# Fitting a nanobody to a charged surface of thiamine diphosphokinase

The site on this Chloroflexota thiamine diphosphokinase mixed acidic and basic side chains with hydrophobic patches and exposed backbone. A binder had to cover the greasy parts while replacing the hydrogen bonds that buried polar groups would otherwise make with water.

Target sequence: MDCLIFANGELYDGEAVQTAIRRHQAAPTESRLVICADGGLRHALEVQVTPDLIIGDMDSVDFSNLETEKRAGAEIRVYPSAKEETDLELCLLAAAEHNCQQITILGAVGGRLDQTLSNIYLLALPVLKGREVRLVSGRETSWLAFPGESLIKGAPGDTISLIPLASSVVGILTEGLHYPLRGETLHVGPARGVSNVLDVSEARLWFGSGLLLIVHTLGRA

Starting nanobody: EVQLVESGGGVVQPGRSLRLSCAASGFTLKKFTLHWVRQAPGKGLEWIGYIGFGGSTNYNPSLKSLVTISRDDSTNTLYLQMNSLRAEDTAIYYCAKANIYEPGEVRLEGLGYWGKGTLVTVSS

Folding the sequences together gives this model.
């Protein structure tokens, strides 16, 4: 199952967003799922993507749009407004329950800083482990790499930022990046891994411990 | 458009088994939670159970040993297997799709899409 999630932040349109939507829509209808987090429904409607699920307390959703999608067969999952989970977190849990192995999140970056940071940290949810989960905004795609080997596919000249998440990334070794890393530690705080560049169409990296946020920008950032 | 069509009802002798079908169109069954509900003559609606989008099932405790819900994703069809039928199992049987769902609760008011039903008569 391939899942597309529209979060309730800003939908910063761009080449990465459009490519992600086209790739999702190329999958067979029975193998794809569209989830909207509350008012994120507005983003799905703007890009003409029909939701399957709408999740949240429904307090920021246009009533006539909600009724239209209900009549078209969308399922509304209502949660109390005084819940601990964010609407995006609930959407990610629902995607996992639907056995989605590929999850793309749109509309999660921009607007409020606290929401953007929270959405980035949601990539570390334990239930998502072993799934391909990507946060896409404008020309940018973001994901977590875990200890071991990771591949980065793109075009020469693309910007690649390597950002330790929560802890240092130990023993990082890269091939195919303009500023190579040769088994050192990326520390939390210093910006050493930021604004690297793809030299080739497929770079490789390895590390021994930590969590690494990878941000891939199409073209020069 | 969402459509649900039940079939497989009829007259059956007590103690026999029966499998009901629900053909779905306008949506993909495996994306959603699907329910079976019945209504005996002169009675209210009784929830039988559901099958979740991951394939897990949940049943009315009073019916749990008598029924099995399954689906076939290749034909987009939901099934209700009923065993050891009794006269009190005489009812119209409906399949339903939720349009509003509160996790952890089954509320018949949230089942916005219903089939026309299929009648099962258990009679000797």
């Amino acid at each position: 199952m391939d899942c597309l999630i529209f979060a309730n932040g800003e939908l910063y349109d761009g080449e990465a967003v459009q490519t992600a939507i086209r790739r999702h829509q190329a999958a067979p209808t029975e193998s794809r799922l569209v989830i909207c987090a509350d008012g994120g429904l507005r983003h799905a409607l703007e890009v003409q993507v029909t939701p399957d699920l709408i999740i949240g307390d429904m307090d920021s959703v246009d009533f006539s749009n909600l009724e239209t999608e209900k009549r078209a067969g969308a399922e509304i999952r209502v949660y109390p407004s005084a819940k601990e989970e964010t609407d995006l977190e609930l959407c990610l849990l629902a995607a996992a329950e639907h056995n989605c192995q590929q999850i793309t999140i749109l509309g999660a970056v921009g607007g409020r800083l606290d929401q953007t940071l929270s959405n980035i940290y949601l990539l570390a949810l334990p239930v998502l482990k072993g799934r391909e989960v990507r946060l896409v905004s404008g020309r940018e795609t973001s994901w977590l790499a875990f200890p071991g080997e990771s591949l980065i596919k793109g075009a020469p000249g693309d910007t690649i930022s390597l950002i330790p998440l929560a802890s240092s990334v130990v023993g990082i070794l890269t091939e195919g990046l303009h500023y190579p890393l040769r088994g050192e530690t990326l520390h939390v705080g210093p910006a050493r891994g930021v604004s690297n560049v793809l030299d080739v169409s497929e770079a490789r990296l390895w590390f021994g411990s930590g969590l690494l946020l990878i941000v891939h920008t199409l073209g020069r950032a | 458009e969402v459509q649900l069509v039940e079939s497989g009802g009829g007259v059956v002798q007590p103690g026999r088994s029966l499998r009901l079908s629900c053909a779905a169109s306008g949506f993909t069954l495996k994306k959603f939670t699907l329910h079976w509900v019945r209504q005996a003559p002169g009675k209210g609606l009784e929830w039988i159970g559901y099958i979740g989008f991951g394939g897990s099932t949940n049943y009315n405790p009073s019916l749990k040993s008598l029924v099995t819900i399954s689906r076939d994703d290749s034909t987009n069809t939901l099934y209700l297997q009923m065993n050891s039928l009794r006269a009190e199992d005489t009812a119209i049987y409906y399949c339903a799709k939720a349009n509003i769902y509160e996790p952890g609760e089954v509320r018949l008011e949230g089942l916005g899409y219903w089939g026309k039903g299929t009648l099962v008569t258990v009679s000797s």

All structures were modelled, and all effects on binding were predicted from those models rather than measured. Each mutant was compared with the parent, the best design so far. Numbering is sequential along each chain, not by an antibody scheme, and residues belong to the nanobody unless identified as the target's.

## 1. K30P

K30P, in CDR1, made predicted affinity fall sharply. K30 had rested against target M1, and the mutant could not be placed reliably on the target. Proline restricts the backbone and lacks an amide hydrogen, so it may have distorted the loop.

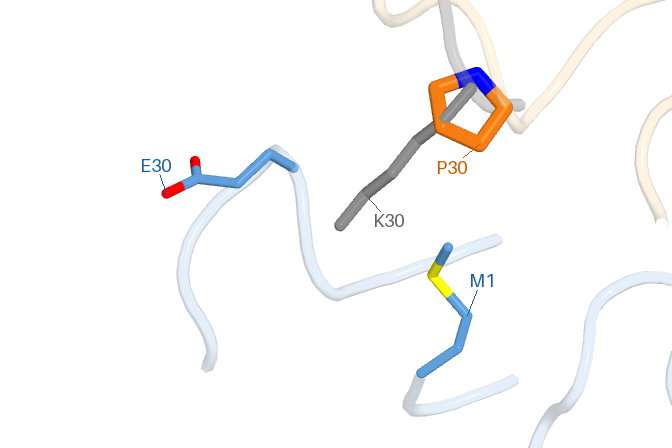
K30P beside target M1 and E30, with the old side chain gray, the new one orange and target residues blue. These views use one predicted model apiece and draw its polar contacts as dashes; the discussion ignores those that don't recur across predictions.

## 2. F32K and I100Y

With F32K in CDR1 and I100Y in CDR3, predicted affinity fell steeply. F32 had lain against target D52, L53 and E75, while I100 had only grazed target K70, I76 and V78. No dependable complex emerged, so lost aromatic packing and added bulk both remained possible causes.

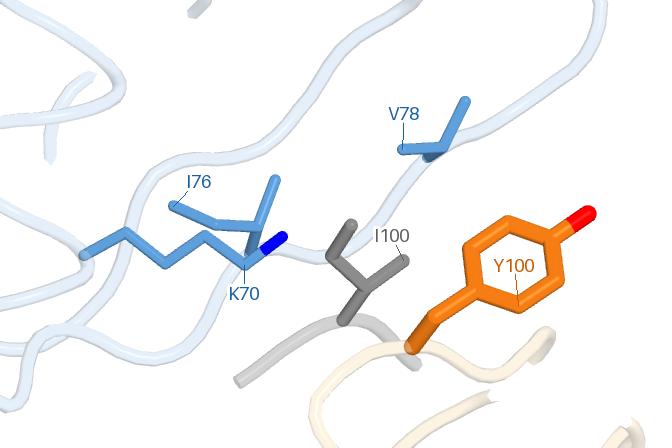
I100Y with target K70, I76 and V78.

## 3. F53A

The CDR2 mutation F53A produced a large rise in predicted affinity. Phenylalanine had contacted target R77, E97 and H98, and alanine kept E97 and H98. Neighbouring G54 gained a backbone hydrogen bond with target E97, and T33 gained a hydrogen bond to target E75. K31 traded packing against target D52 for target E30.

The ring had probably kept nearby polar groups from settling against the target: a side chain can make contacts and still be in the way. This mutant became the parent.

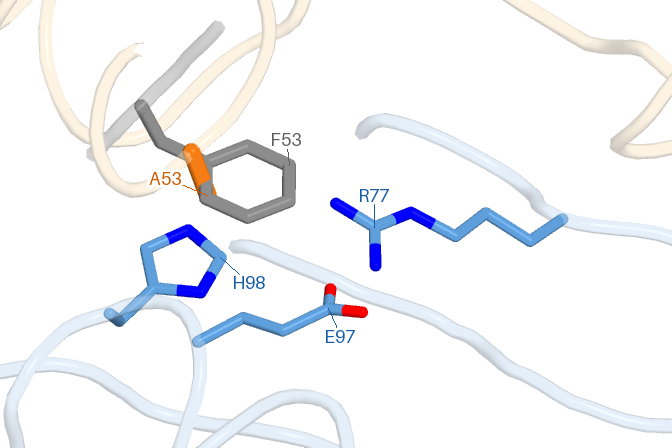
F53A with target R77, E97 and H98.

## 4. E102Y

E102Y, in CDR3, left predicted affinity about level. Tyrosine packed against target V78, which glutamate had scarcely reached. However, I100 lost its packing there, Y101 lost a hydrogen bond to target E75, and K31 left target E30. The gain and losses apparently cancelled, and the parent was kept.

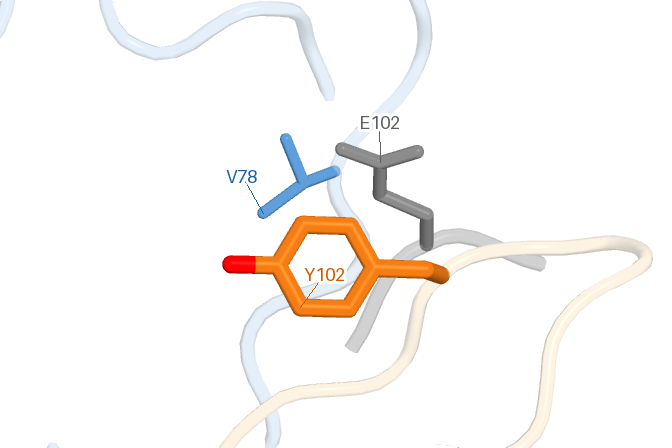
E102Y with target V78.

## 5. F32R and I100V

Combining F32R with I100V caused a large fall in predicted affinity. Arginine formed a salt bridge with target D52 and a hydrogen bond to the backbone of target G73, but gave up the ring's packing against target L53 and E75. Of the target residues I100 covered in this parent, valine kept I76 and lost K70 and V78. Y113 also lost packing against target G73. The new polar contacts seemingly could not repay the lost packing.

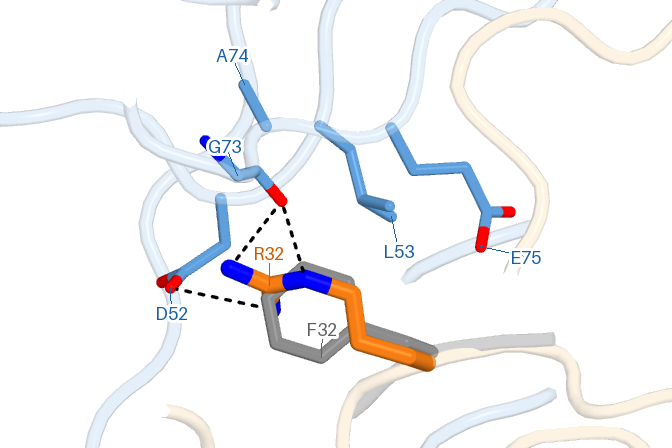
F32R with target D52, L53, G73, A74 and E75.

## 6. I100Y, Y101F and P103N

The CDR3 mutations I100Y, Y101F and P103N together lowered predicted affinity greatly. Y100 retained target I76 and V78 but lost target K70. F101 preserved the packing and backbone pairing of Y101, without its hydrogen bonds to target E75 and R77. N103 exchanged proline's packing against target R77 and Y79 for a backbone hydrogen bond with target V78, and T33 lost its bond to target E75. No single mutation could be blamed.

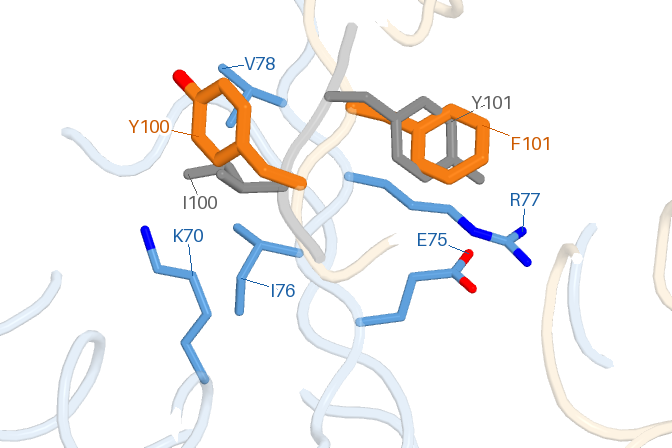
Y101F and I100Y with target K70 and E75 through V78.

## 7. S56R, N99S and E102I

When S56R in CDR2 accompanied N99S and E102I in CDR3, predicted affinity rose. S56 had made no lasting contact, whereas arginine reached target E97 to form a salt bridge. Like asparagine, S99 touched target K70 and paired with the backbone of target I76. Residue 102 still only brushed target V78.

The salt bridge plausibly outweighed the packing lost by K31 at target E30 and by I100 at target I76 and V78, although S56R was never tested alone. All three mutations passed into the new parent.

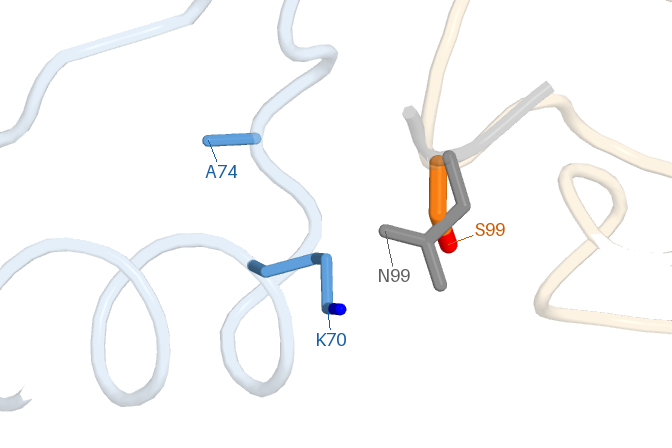
N99S with target K70 and A74.

## 8. T28N and Y101I

T28N in CDR1, paired with Y101I, made little difference to predicted affinity. Residue 28 still touched target E30. Isoleucine packed against target E75 instead of R77 and kept the backbone bonds to target I76 and V78, so that pairing did not require a ring. K30 and K31 gained hydrogen bonds to target E30 and H98, respectively, perhaps offsetting the loss of the R56 salt bridge. Neither mutation was kept.

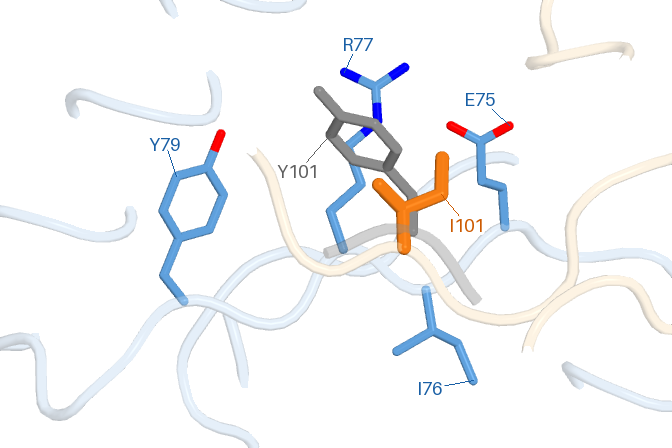
Y101I with target E75, I76, R77 and Y79.

## 9. G54R and Y101M

After G54R and Y101M, predicted affinity fell far below the parent's. G54 had bonded to the backbone of target E97, and Y101 to that of target I76 and V78. The mutant had no trustworthy binding arrangement. Arginine may have crowded a close approach that glycine allowed, though methionine could also have contributed.

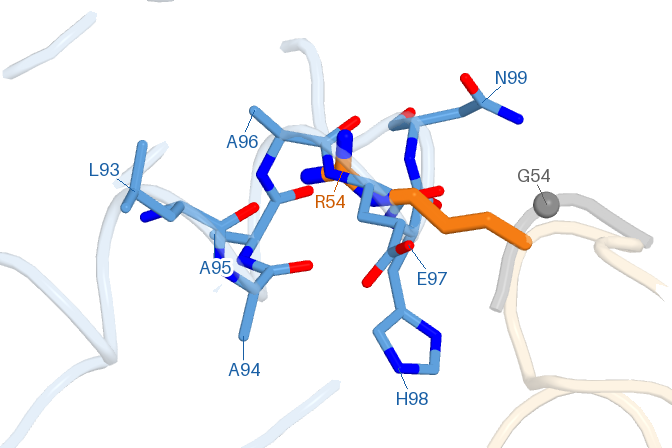
G54R laid onto the parent's pose, with target L93 through N99.

## 10. F32L, S99D and Y113D

F32L, with S99D and Y113D in CDR3, brought a steep fall in predicted affinity. In the parent, F32 had covered target L53 and nearby acids, S99 had paired with target I76, and Y113 had hydrogen bonded to the backbone of target K70 and R71. Modelling gave no reliable complex. Aspartate is short and normally cannot donate a side-chain hydrogen bond, making it a doubtful substitute for that tyrosine.

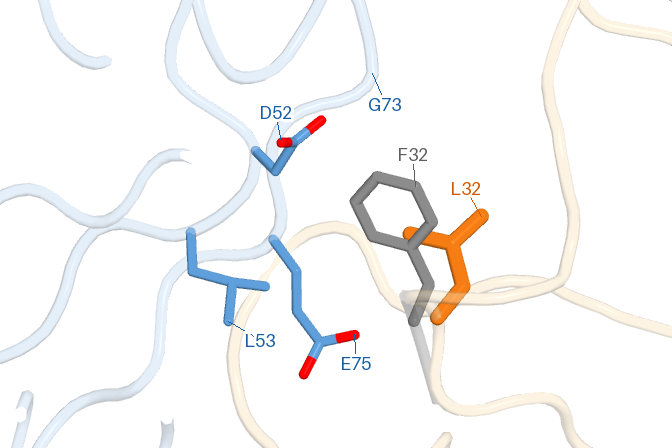
F32L laid onto the parent's pose, with target D52, L53, G73 and E75.

## 11. F32L

F32L alone made predicted affinity fall sharply. The parent's contacts with target D52, L53 and E75 gave way to an uncertain placement of the whole nanobody. Leucine is hydrophobic too, so the ring's size and flatness probably mattered. This mutation could have accounted for the preceding fall, leaving the aspartates' effects unresolved.

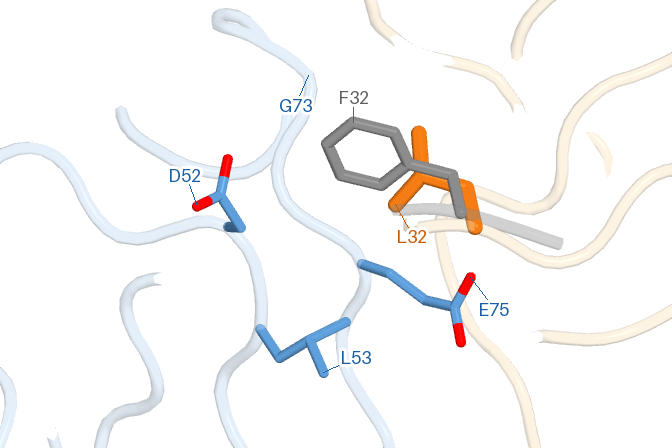
F32L with target D52, L53, G73 and E75.

## 12. Y101F and G110N

Y101F and G110N, both in CDR3, raised predicted affinity. F101 kept the backbone pairing with target I76 and V78 and the packing against target R77, and added packing against target E75. Residue 110 had no persistent contact before or after. Removing the hydroxyl may have seated the ring better, but an indirect effect of N110 on the loop remained possible. Both were carried forward, although Y101F had earlier been part of a losing combination.

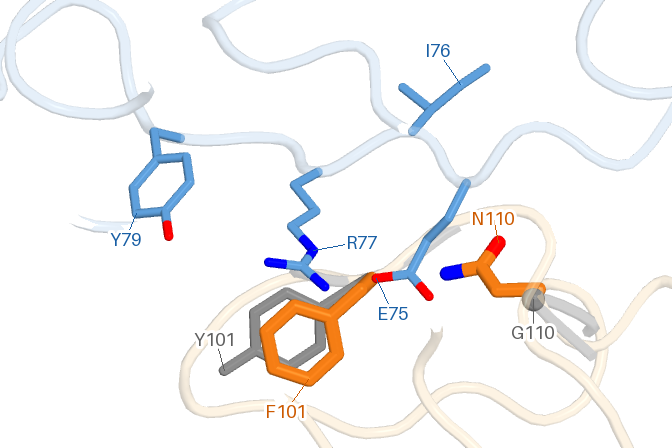
Y101F and G110N with target E75, I76, R77 and Y79.

## 13. K97T

K97T, at the base of CDR3, led to a large fall in predicted affinity. Lysine had hydrogen bonded to the backbone of target G73, whereas the shorter threonine made no stable contact. Y113 also lost its bonds to target K70 and G73 and its packing against the latter, suggesting that lysine helped organize this whole patch.

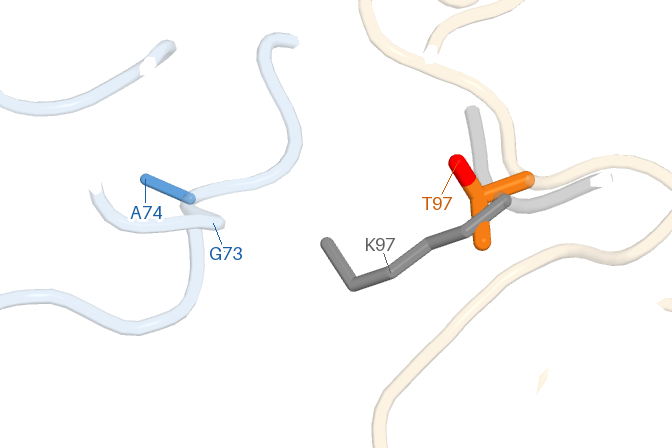
K97T with target G73 and A74.

## 14. T33V and F101Y

With T33V in CDR1 and the reversion F101Y, predicted affinity fell. Valine kept the backbone hydrogen bond to target E75 but replaced threonine's side-chain bond with simple packing. Residue 101 kept the same contacts. Putting a methyl group where a hydroxyl had met a carboxylate was a plausible cost, although the reversion may have shared responsibility.

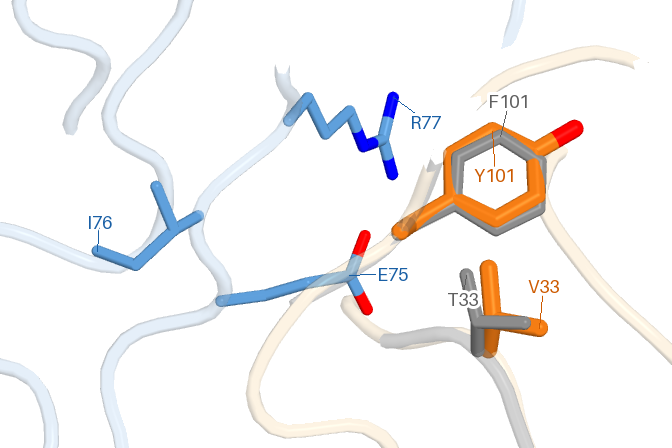
F101Y and T33V with target E75, I76 and R77.

## 15. F32L

Introduced into the current parent, F32L again lowered predicted affinity greatly. This time the contacts could be read: leucine only skimmed target D52, L53 and E75, where phenylalanine had packed. K97 gained packing against target G73, while Y113 lost both its packing and its hydrogen bond there. Leucine apparently underfilled the site.

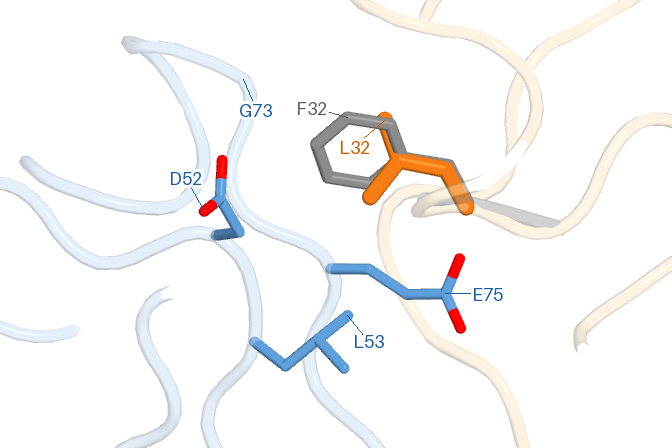
F32L with target D52, L53, G73 and E75.

## 16. A53T, G54K and K97T

The mutant carrying A53T, G54K and K97T showed a steep fall in predicted affinity. A53 had fitted against target E97 and H98, G54 had bonded to target E97, and K97 to target G73. No convincing complex was found. K97T had been damaging alone, so crowding by the larger CDR2 side chains was plausible but unproven.

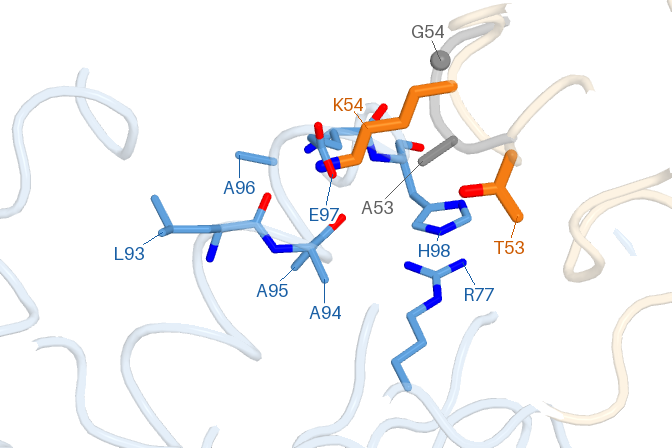
A53T and G54K laid onto the parent's pose, with target R77 and L93 through H98.

## The resulting design

Mutant 12 was the best overall, carrying F53A, S56R, N99S, Y101F, E102I and G110N. Its predicted affinity was far above that of the starting nanobody, and its interface was modelled with confidence.

Final sequence: EVQLVESGGGVVQPGRSLRLSCAASGFTLKKFTLHWVRQAPGKGLEWIGYIGAGGRTNYNPSLKSLVTISRDDSTNTLYLQMNSLRAEDTAIYYCAKASIFIPGEVRLENLGYWGKGTLVTVSS

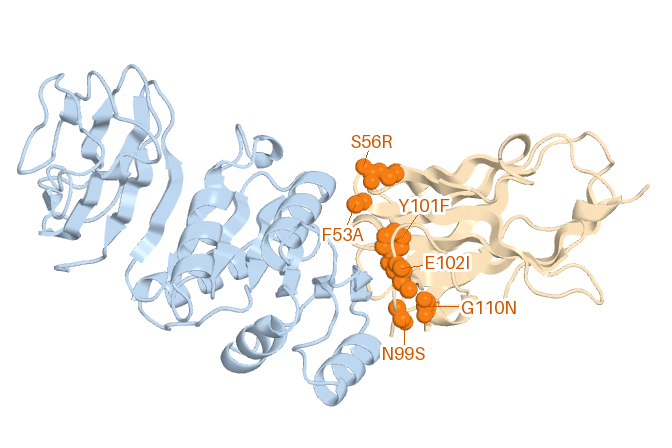
The final complex, with the target pale blue, the nanobody pale orange and side chains that differ from the start as orange spheres.

## What this target wants

The predictions favored phenylalanine at binder position 32, against target D52, L53 and E75, and lysine at 97, reaching the target backbone alongside Y113. CDR3 paired with the target strand at I76 and V78 through positions 99 and 101. That pairing survived several side-chain changes, and the best design used serine and phenylalanine. K31 formed a salt bridge with target D52 but was never varied.

In CDR2, the clearest gain came from a small residue, alanine, at 53. Combined mutations gave more tentative support to glycine at 54, arginine at 56 facing target E97, and, in CDR1, threonine at 33 bonding to target E75.

The predictions argued against proline at 30, leucine at 32, phenylalanine at 53 and threonine at 97. Less certainly, they also disfavored long, positively charged side chains at 32 or 54, where a close fit seemed to matter more than a chance at a salt bridge.